Redesigning a nanobody against a PqqD family chaperone, one round at a time

Our target was a PqqD family peptide modification chaperone from Pontixanthobacter, and the sequence we used may be one domain of it. Proteins of this family are known for holding precursor peptides while other enzymes modify them. Everything here, structures and outcomes alike, was computed; nothing was measured at the bench.

The target sequence: MSAIRKASGEFIETDVDDETIIVSLASGELFSVKETGLAIWKLIDGSRDRGQLITALSAAYSVDETEIAYDIDAFLTDAARAGLLA

The binder was a nanobody, and this was the starting design: QVQLQESGGGLVQAGGSLRLSCKASGISFGDLDPTWYRQAPGKERELVALINTEGDTETVDSVKGRFTISRDNVQNTVYLEMNNLKPEDTAVYYCNALSPRYGFSYWGQGTQVTVSS

Structure prediction before any mutation:
């Protein structure tokens, strides 16, 4: 399984308070991430596959891997639909 | 692709009414917490109204009794019914849809509402 990577160069991001605002350069569409989504977003740095994301967040938040996996998979689906993943 | 598309804005006289719509495509509002925000020139974007997946609604005090948020899951659309409009309601109105479990939000492009005196 290859590591999950952001589509760097396809969006601009800016931190505002507790969240990150993301603007697609291709579409101009606006997204934002906060709380758990911000934690997932920060861990997508090109070094982790899906399983490694799940393990890292399960450990960091002391939650069951099955439960956090649903949230991670849903997040990755949204981020992919938004064009934010390579 | 997930898209939120606002419509229903325009120019209206004070005391008038408008109904804003936010139609989602690529995702269902059944999984999201929709919110209406607005931003007047030179001001910060402020929350106006929200509706959760259970159908509970909240509106800010400045529009209480005048604005009503509702949803139609069959049409995959969220509405903001605005009555007794005032010039201070002039703003760009934005639809936001939040995935509450993991904090990913989609935003619409906004629709202009202008209330003349």
């Amino acid at each position: 399984m290859s590591a999950i990577r952001k589509a760097s160069g396809e969006f601009i991001e800016t931190d505002v308070d507790d969240e990150t605002i993301i603007v697609s350069l291709a579409s101009g569409e606006l997204f934002s991430v906060k709380e758990t989504g911000l934690a997932i977003w920060k861990l997508i740095d090109g070094s982790r596959d899906r399983g490694q994301l799940i393990t890292a967040l399960s450990a960091a938040y002391s939650v069951d891997e099955t439960e956090i996996a649903y949230d991670i998979d849903a997040f990755l689906t949204d981020a992919a639909r938004a064009g934010l993943l390579a | 692709q997930v898209q939120l598309q606002e419509s229903g804005g325009g120019l209206v006289q004070a005391g008038g009414s408008l109904r804003l719509s936010c139609k989602a495509s690529g995702i269902s509002f059944g999984d999201l917490d929709p919110t209406w925000y607005r931003q007047a020139p030179g001001k910060e974007r402020e929350l106006v109204a929200l509706i959760n997946t259970e159908g509970d609604t909240e509106t800010v005090d400045s529009v209480k009794g005048r604005f009503t948020i509702s949803r139609d899951n069959v049409q995959n659309t969220v509405y903001l019914e605005m009555n007794n409009l005032k010039p201070e309601d002039t703003a760009v109105y934005y639809c936001n849809a939040l995935s509450p479990r993991y904090g990913f939000s989609y935003w619409g492009q906004g629709t202009q509402v202008t209330v003349s005196s």

Residues are numbered sequentially along each chain as shown, not by an antibody scheme.

In the starting model, the nanobody leaned on its third loop, CDR3. Backbone hydrogen bonds ran from the binder's Y102, G103, S105 and W107 to the target's G37, K34, S32 and L30, so the loop lay along a target strand and the turn after it. The binder's F104 sat in a largely greasy pocket formed by the target's F31, V33, F75, A79 and L84, with D78 at its edge. Y102 covered T36, D71, A74, F75 and D78, and its side chain hydrogen-bonded to D78, as did that of Y106. R101 formed a salt bridge with D71, and L98 rested on K34. From the framework, V2 touched R81 and W107 covered L30 and F31.

Round one paired G26E, in CDR1, with F104M, in CDR3. Computed binding went down sharply, and the starting design stayed the best so far. G26 had only grazed the target's R81, while F104 had filled the greasy pocket. The model no longer placed either new side chain with confidence. Methionine is greasy but not aromatic, which may have mattered, though the pair can't tell us which mutation did the harm.

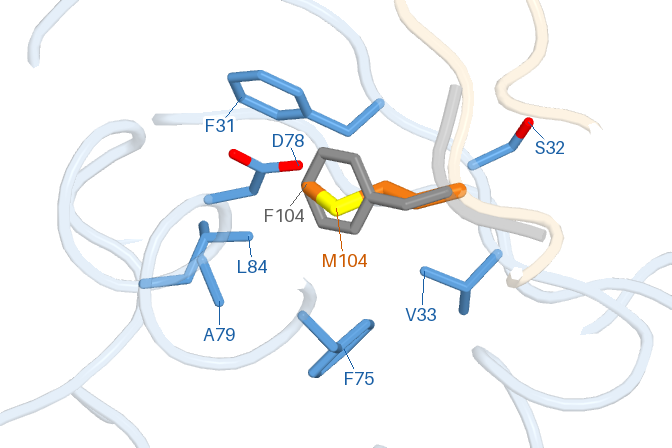
F104M in close-up, with the old side chain in gray, the new one in orange, and the target's F31, S32, V33, F75, D78, A79 and L84 in blue. The close-ups each come from a single predicted structure, whose polar contacts are dashed; the text follows the consensus of the predictions, so the two can differ.

Round two was a single mutation, F104L. It ranked far worse in the predictions, so the starting design was kept. Here the loss does belong to position 104. Phenylalanine had touched F31, V33, F75, D78, A79 and L84 on the target; with leucine, no reliable complex came back. Leucine is smaller and has no ring, so it probably filled the pocket less well.

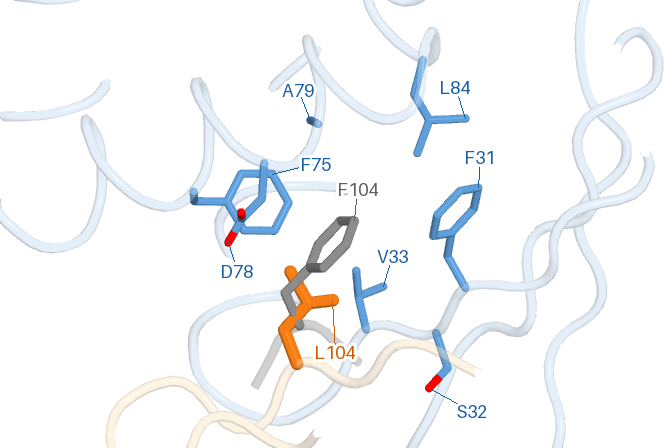
F104L, laid onto the earlier design's pose, with the target's F31, S32, V33, F75, D78, A79 and L84.

Round three combined I27T in CDR1 with S105F in CDR3. The pair was expected to reduce affinity by a wide margin, and the starting design carried on. I27 had made only slight contact with the target's D78 and R81. S105 had offered its backbone to S32, in the middle of the strand contact. The new pose was too uncertain to read. A bulky ring at 105 may have crowded that spot, but the two changes were not separated.

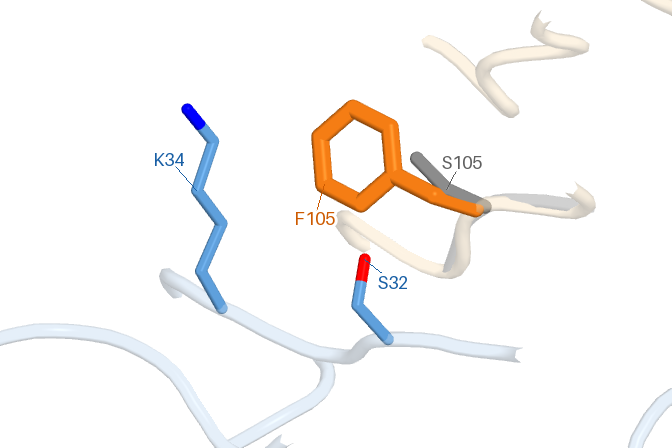
S105F in close-up, with the target's S32 and K34.

Round four brought Y102M together with S105R, both in CDR3. Computed binding fell heavily, and the best design so far did not change. Y102 had covered T36, D71, A74, F75 and D78 on the target and hydrogen-bonded to D78; S105 had its backbone bond to S32. Neither replacement settled into a dependable position. Methionine can't make tyrosine's polar contact with D78, which is one plausible part of the loss.

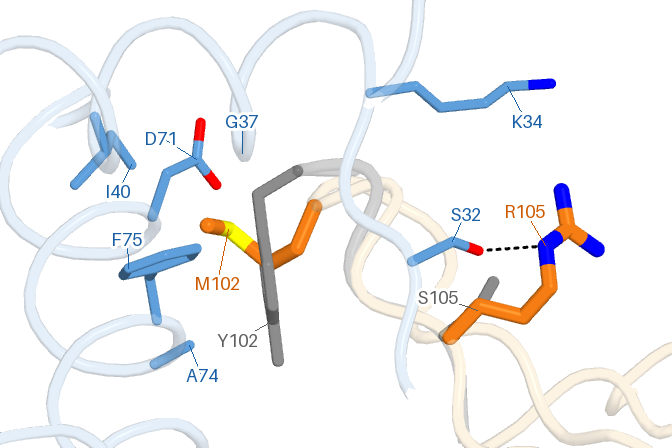
Y102M and S105R in close-up, with the target's S32, K34, G37, I40, D71, A74 and F75.

Round five tried I27D plus S105E. In the predicted ranking this was far worse, and the starting design was retained. The old contacts were those of round three: a light touch on D78 and R81 from I27, and a backbone bond to S32 from S105. Neither acid was placed with any certainty. An aspartate at 27 could have been repelled by D78 or drawn to R81, so the contacts don't settle the cause.

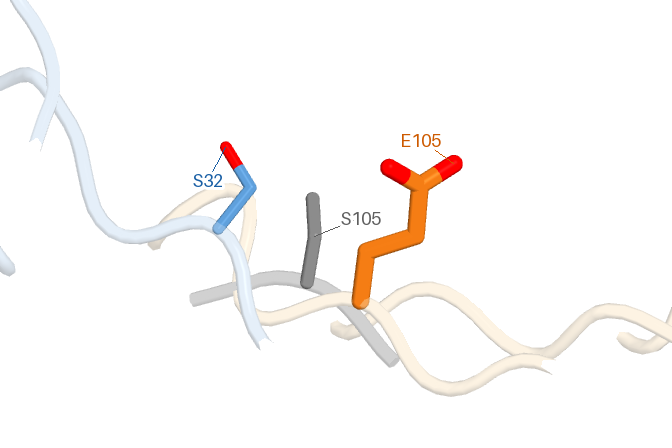
S105E in close-up, with the target's S32.

Round six changed one residue, Y102W. It was expected to reduce affinity strongly, and the starting design remained in place. Tryptophan is also a large aromatic, yet the model lost its confident pose. Tyrosine had touched T36, D71, A74, F75 and D78 while its backbone bonded to G37. The likely difficulty is tryptophan's extra bulk in a spot already occupied by a big side chain.

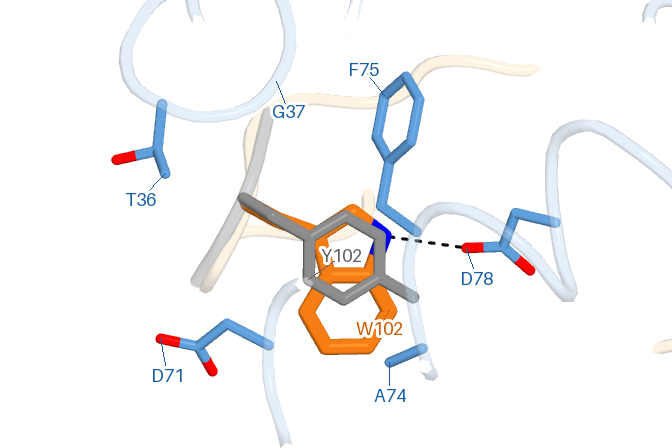
Y102W in close-up, with the target's T36, G37, D71, A74, F75 and D78.

Round seven joined G103L to F104I, neighbors in CDR3. The predictions put it far behind, and the starting design was still the one to build on. G103 had contributed a backbone bond to the target's K34, and F104 its pocket contacts. Both were lost from view when the pose became unreliable. Isoleucine, like leucine, lacks the ring, which fits what round two showed; the share due to G103L is unknown.

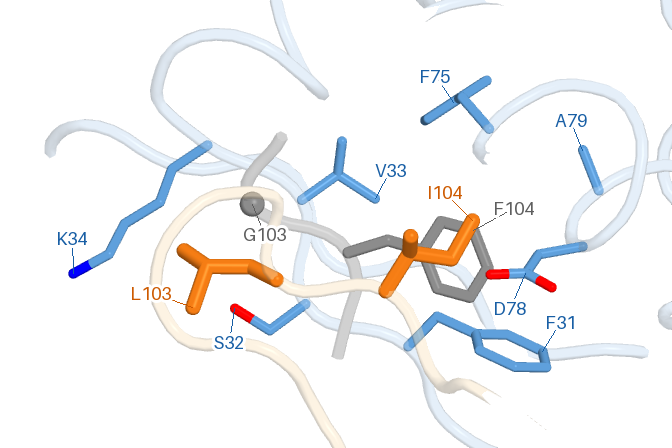
F104I and G103L in close-up, with the target's F31, S32, V33, K34, F75, D78 and A79.

Round eight paired G103Q with F104Y. Computed binding again dropped by a large amount, and nothing was carried forward. Tyrosine keeps the ring, so this was a finer test of the pocket, though not a clean one with G103Q alongside. No trustworthy contacts emerged at either position. The added hydroxyl may have been unwelcome among F31, V33, F75, A79 and L84, where there is little to satisfy it.

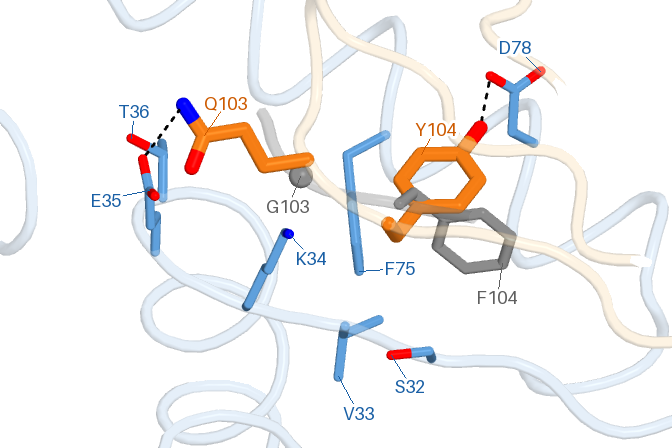
F104Y and G103Q in close-up, with the target's S32, V33, K34, E35, T36, F75 and D78.

Round nine was L98E alone, at the start of CDR3. It ranked better in the predictions and became the best design so far. Leucine had merely rested on the target's K34; glutamate formed a salt bridge with it. Opposite charges probably explain the gain, even with the target's E35, another acid, close by. The side chain of Y102 also picked up a hydrogen bond to the backbone of A74.

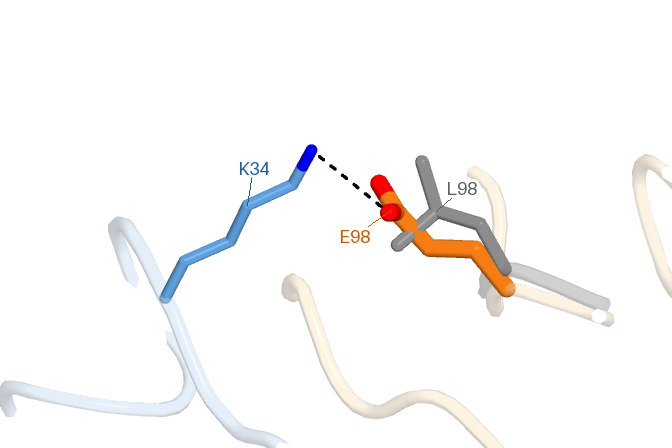
L98E in close-up, with the target's K34.

Round ten, now built on the design with E98, took Y102D and Y106V together. It ranked worse in the predictions, though this time the complex stayed readable, and the E98 design was kept. D102 held the backbone bond to G37 and its side chain bonded to the backbone of F75, but it lost the contacts with T36 and D71 and sat near D78, a like charge. V106 still touched F31 but lost the hydrogen bond to D78. New contacts from V2 to F31 and from the S105 side chain to S32 didn't make up for this. Acid near acid is a reasonable suspect, with Y106V a possible accomplice.

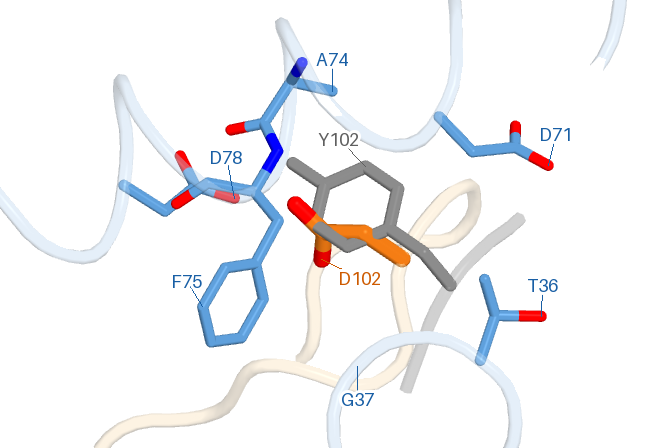
Y102D in close-up, with the target's T36, G37, D71, A74, F75 and D78.

Round eleven put F104H beside S105N. Computed binding went down by a wide margin, and the E98 design held its place. F104 had been in its pocket and S105 on its backbone bond to S32; afterwards, neither could be located confidently. Histidine has a ring, but a polar one, a poor match for greasy surroundings.

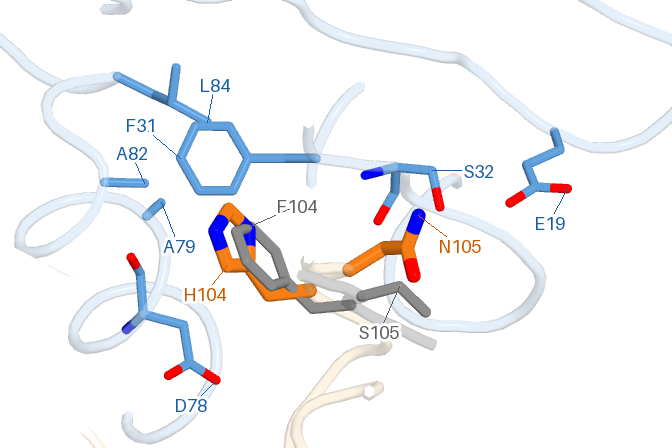
F104H and S105N, laid onto the earlier design's pose, with the target's E19, F31, S32, D78, A79, A82 and L84.

Round twelve combined R101F with Y106W. The pair was expected to reduce affinity greatly, so the E98 design continued. R101 had touched Y70 and D71 on the target and formed a salt bridge with D71; Y106 had rested on F31 and D78 and hydrogen-bonded to D78. The model gave no firm position for the replacements. Phenylalanine has no charge to offer D71, which probably hurt, but Y106W can't be excluded.

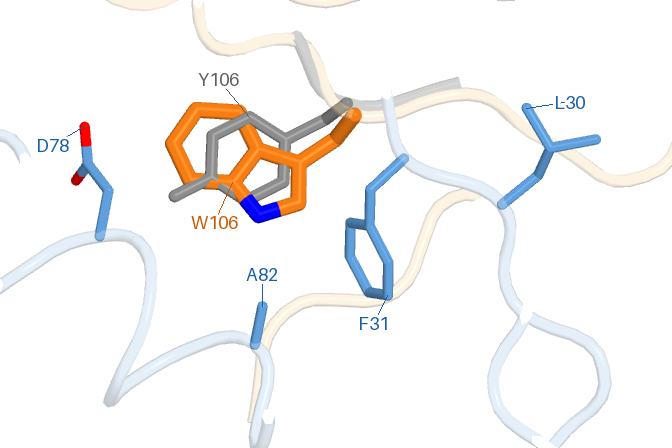
Y106W in close-up, with the target's L30, F31, D78 and A82.

Round thirteen brought back two mutations together, Y102W and F104L. It ranked far worse in the predictions, and the E98 design was untouched. Each had been tried alone on the starting design, with the same large loss. The salt bridge from E98 to K34 evidently didn't rescue them, and once more no confident interface could be read. The earlier inferences still fit: too much bulk at 102, too little ring at 104.

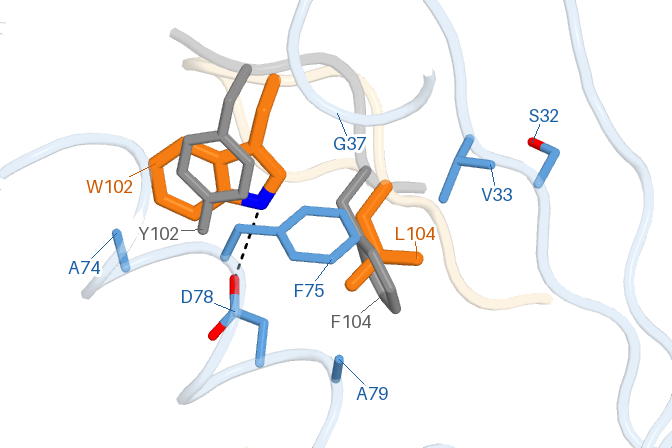
Y102W and F104L in close-up, with the target's S32, V33, G37, A74, F75, D78 and A79.

Round fourteen tried Y102R with S105P. Computed binding fell far, and the E98 design stayed. An arginine at 102 might have been expected to like the target's D71 and D78, but no stable arrangement appeared. Proline has no backbone NH to donate and stiffens the chain, so it was a risky guest in a stretch that relies on backbone bonding. That may be the reason, though the pair leaves it open.

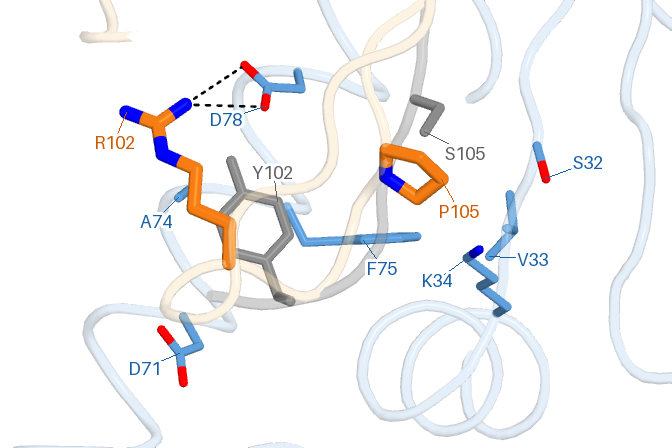
Y102R and S105P in close-up, with the target's S32, V33, K34, D71, A74, F75 and D78.

Round fifteen combined S99R with Y102S. The pair was expected to enhance affinity by a large margin, and it became the best design so far. S99 had made no steady contact; R99 touched the target's A74 and formed a salt bridge with D78, despite R81 nearby. S102 gave up tyrosine's side-chain contacts but kept the backbone bond to G37. R101 also gained a side-chain bond to the backbone of E67. The new charge pair with D78 may have outweighed what tyrosine had supplied, but the two mutations were never tested apart.

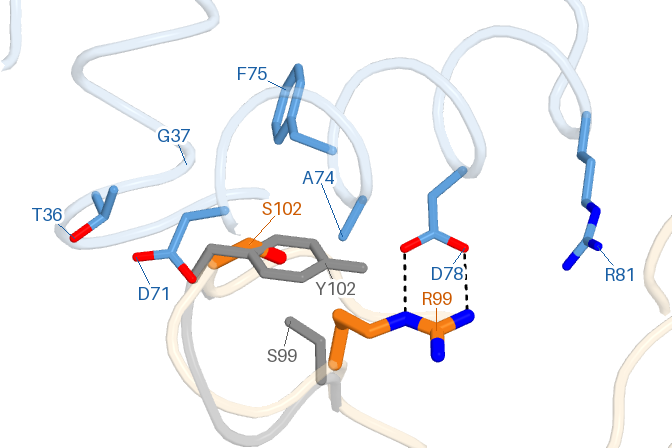
Y102S and S99R in close-up, with the target's T36, G37, D71, A74, F75, D78 and R81.

Round sixteen, built on that design, took P34N in CDR1 and G103A in CDR3. It ranked better in the predictions and became the best design so far. Residue 34 had no steady target contact before or after. A103 kept the backbone bond to K34 and added contact with that residue, while S102 now touched D71. The small methyl group may have helped, but the contacts don't say what P34N contributed.

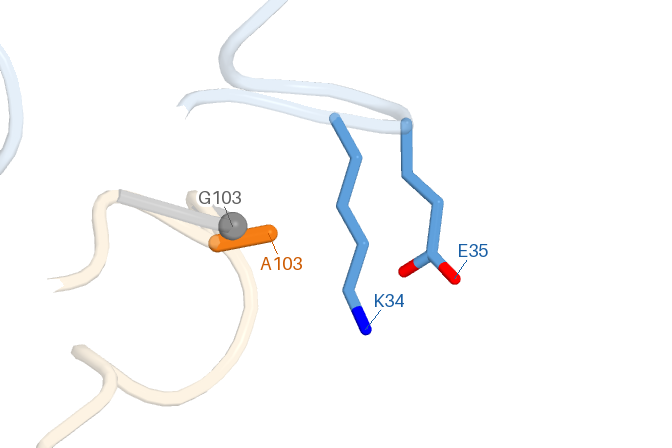
G103A in close-up, with the target's K34 and E35.

That was the final round, and its design was the overall best, ranked far ahead of the start in the predictions. It carried P34N, L98E, S99R, Y102S and G103A: QVQLQESGGGLVQAGGSLRLSCKASGISFGDLDNTWYRQAPGKERELVALINTEGDTETVDSVKGRFTISRDNVQNTVYLEMNNLKPEDTAVYYCNAERPRSAFSYWGQGTQVTVSS

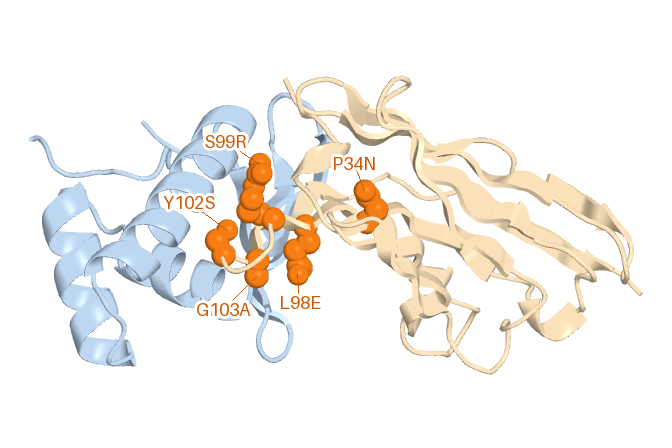
The whole final complex, with the target in pale blue, the binder in pale orange, and the side chains that differ from the start as orange spheres.

So what does this target want from a binder, as far as the predictions go? First, a phenylalanine at 104 for the greasy pocket. Leucine alone was enough to lose the pose, and methionine, isoleucine, tyrosine and histidine all failed in company. Second, charges that answer the target's own: an acid at 98 for K34, the clearest single gain, and, with less certainty, a base at 99 for D78. R101, facing E67 and D71 in the final model, looks worth keeping, though it was only tested alongside Y106W.

Third, an undisturbed backbone along the strand. Serine at 105 was never improved on, but every replacement there came with another mutation. At 103, alanine was tolerated in a better design, while leucine and glutamine appeared only beside changes to F104. At 102, the predictions favor small serine when R99 is present, and they count against tryptophan; aspartate, methionine and arginine also did poorly, each with a partner. Y106 and the framework's W107 hold the far end, and W107 was never varied. What to avoid, then, is trimming or adding polarity at 104, extra bulk at 102, and acids set close to D78.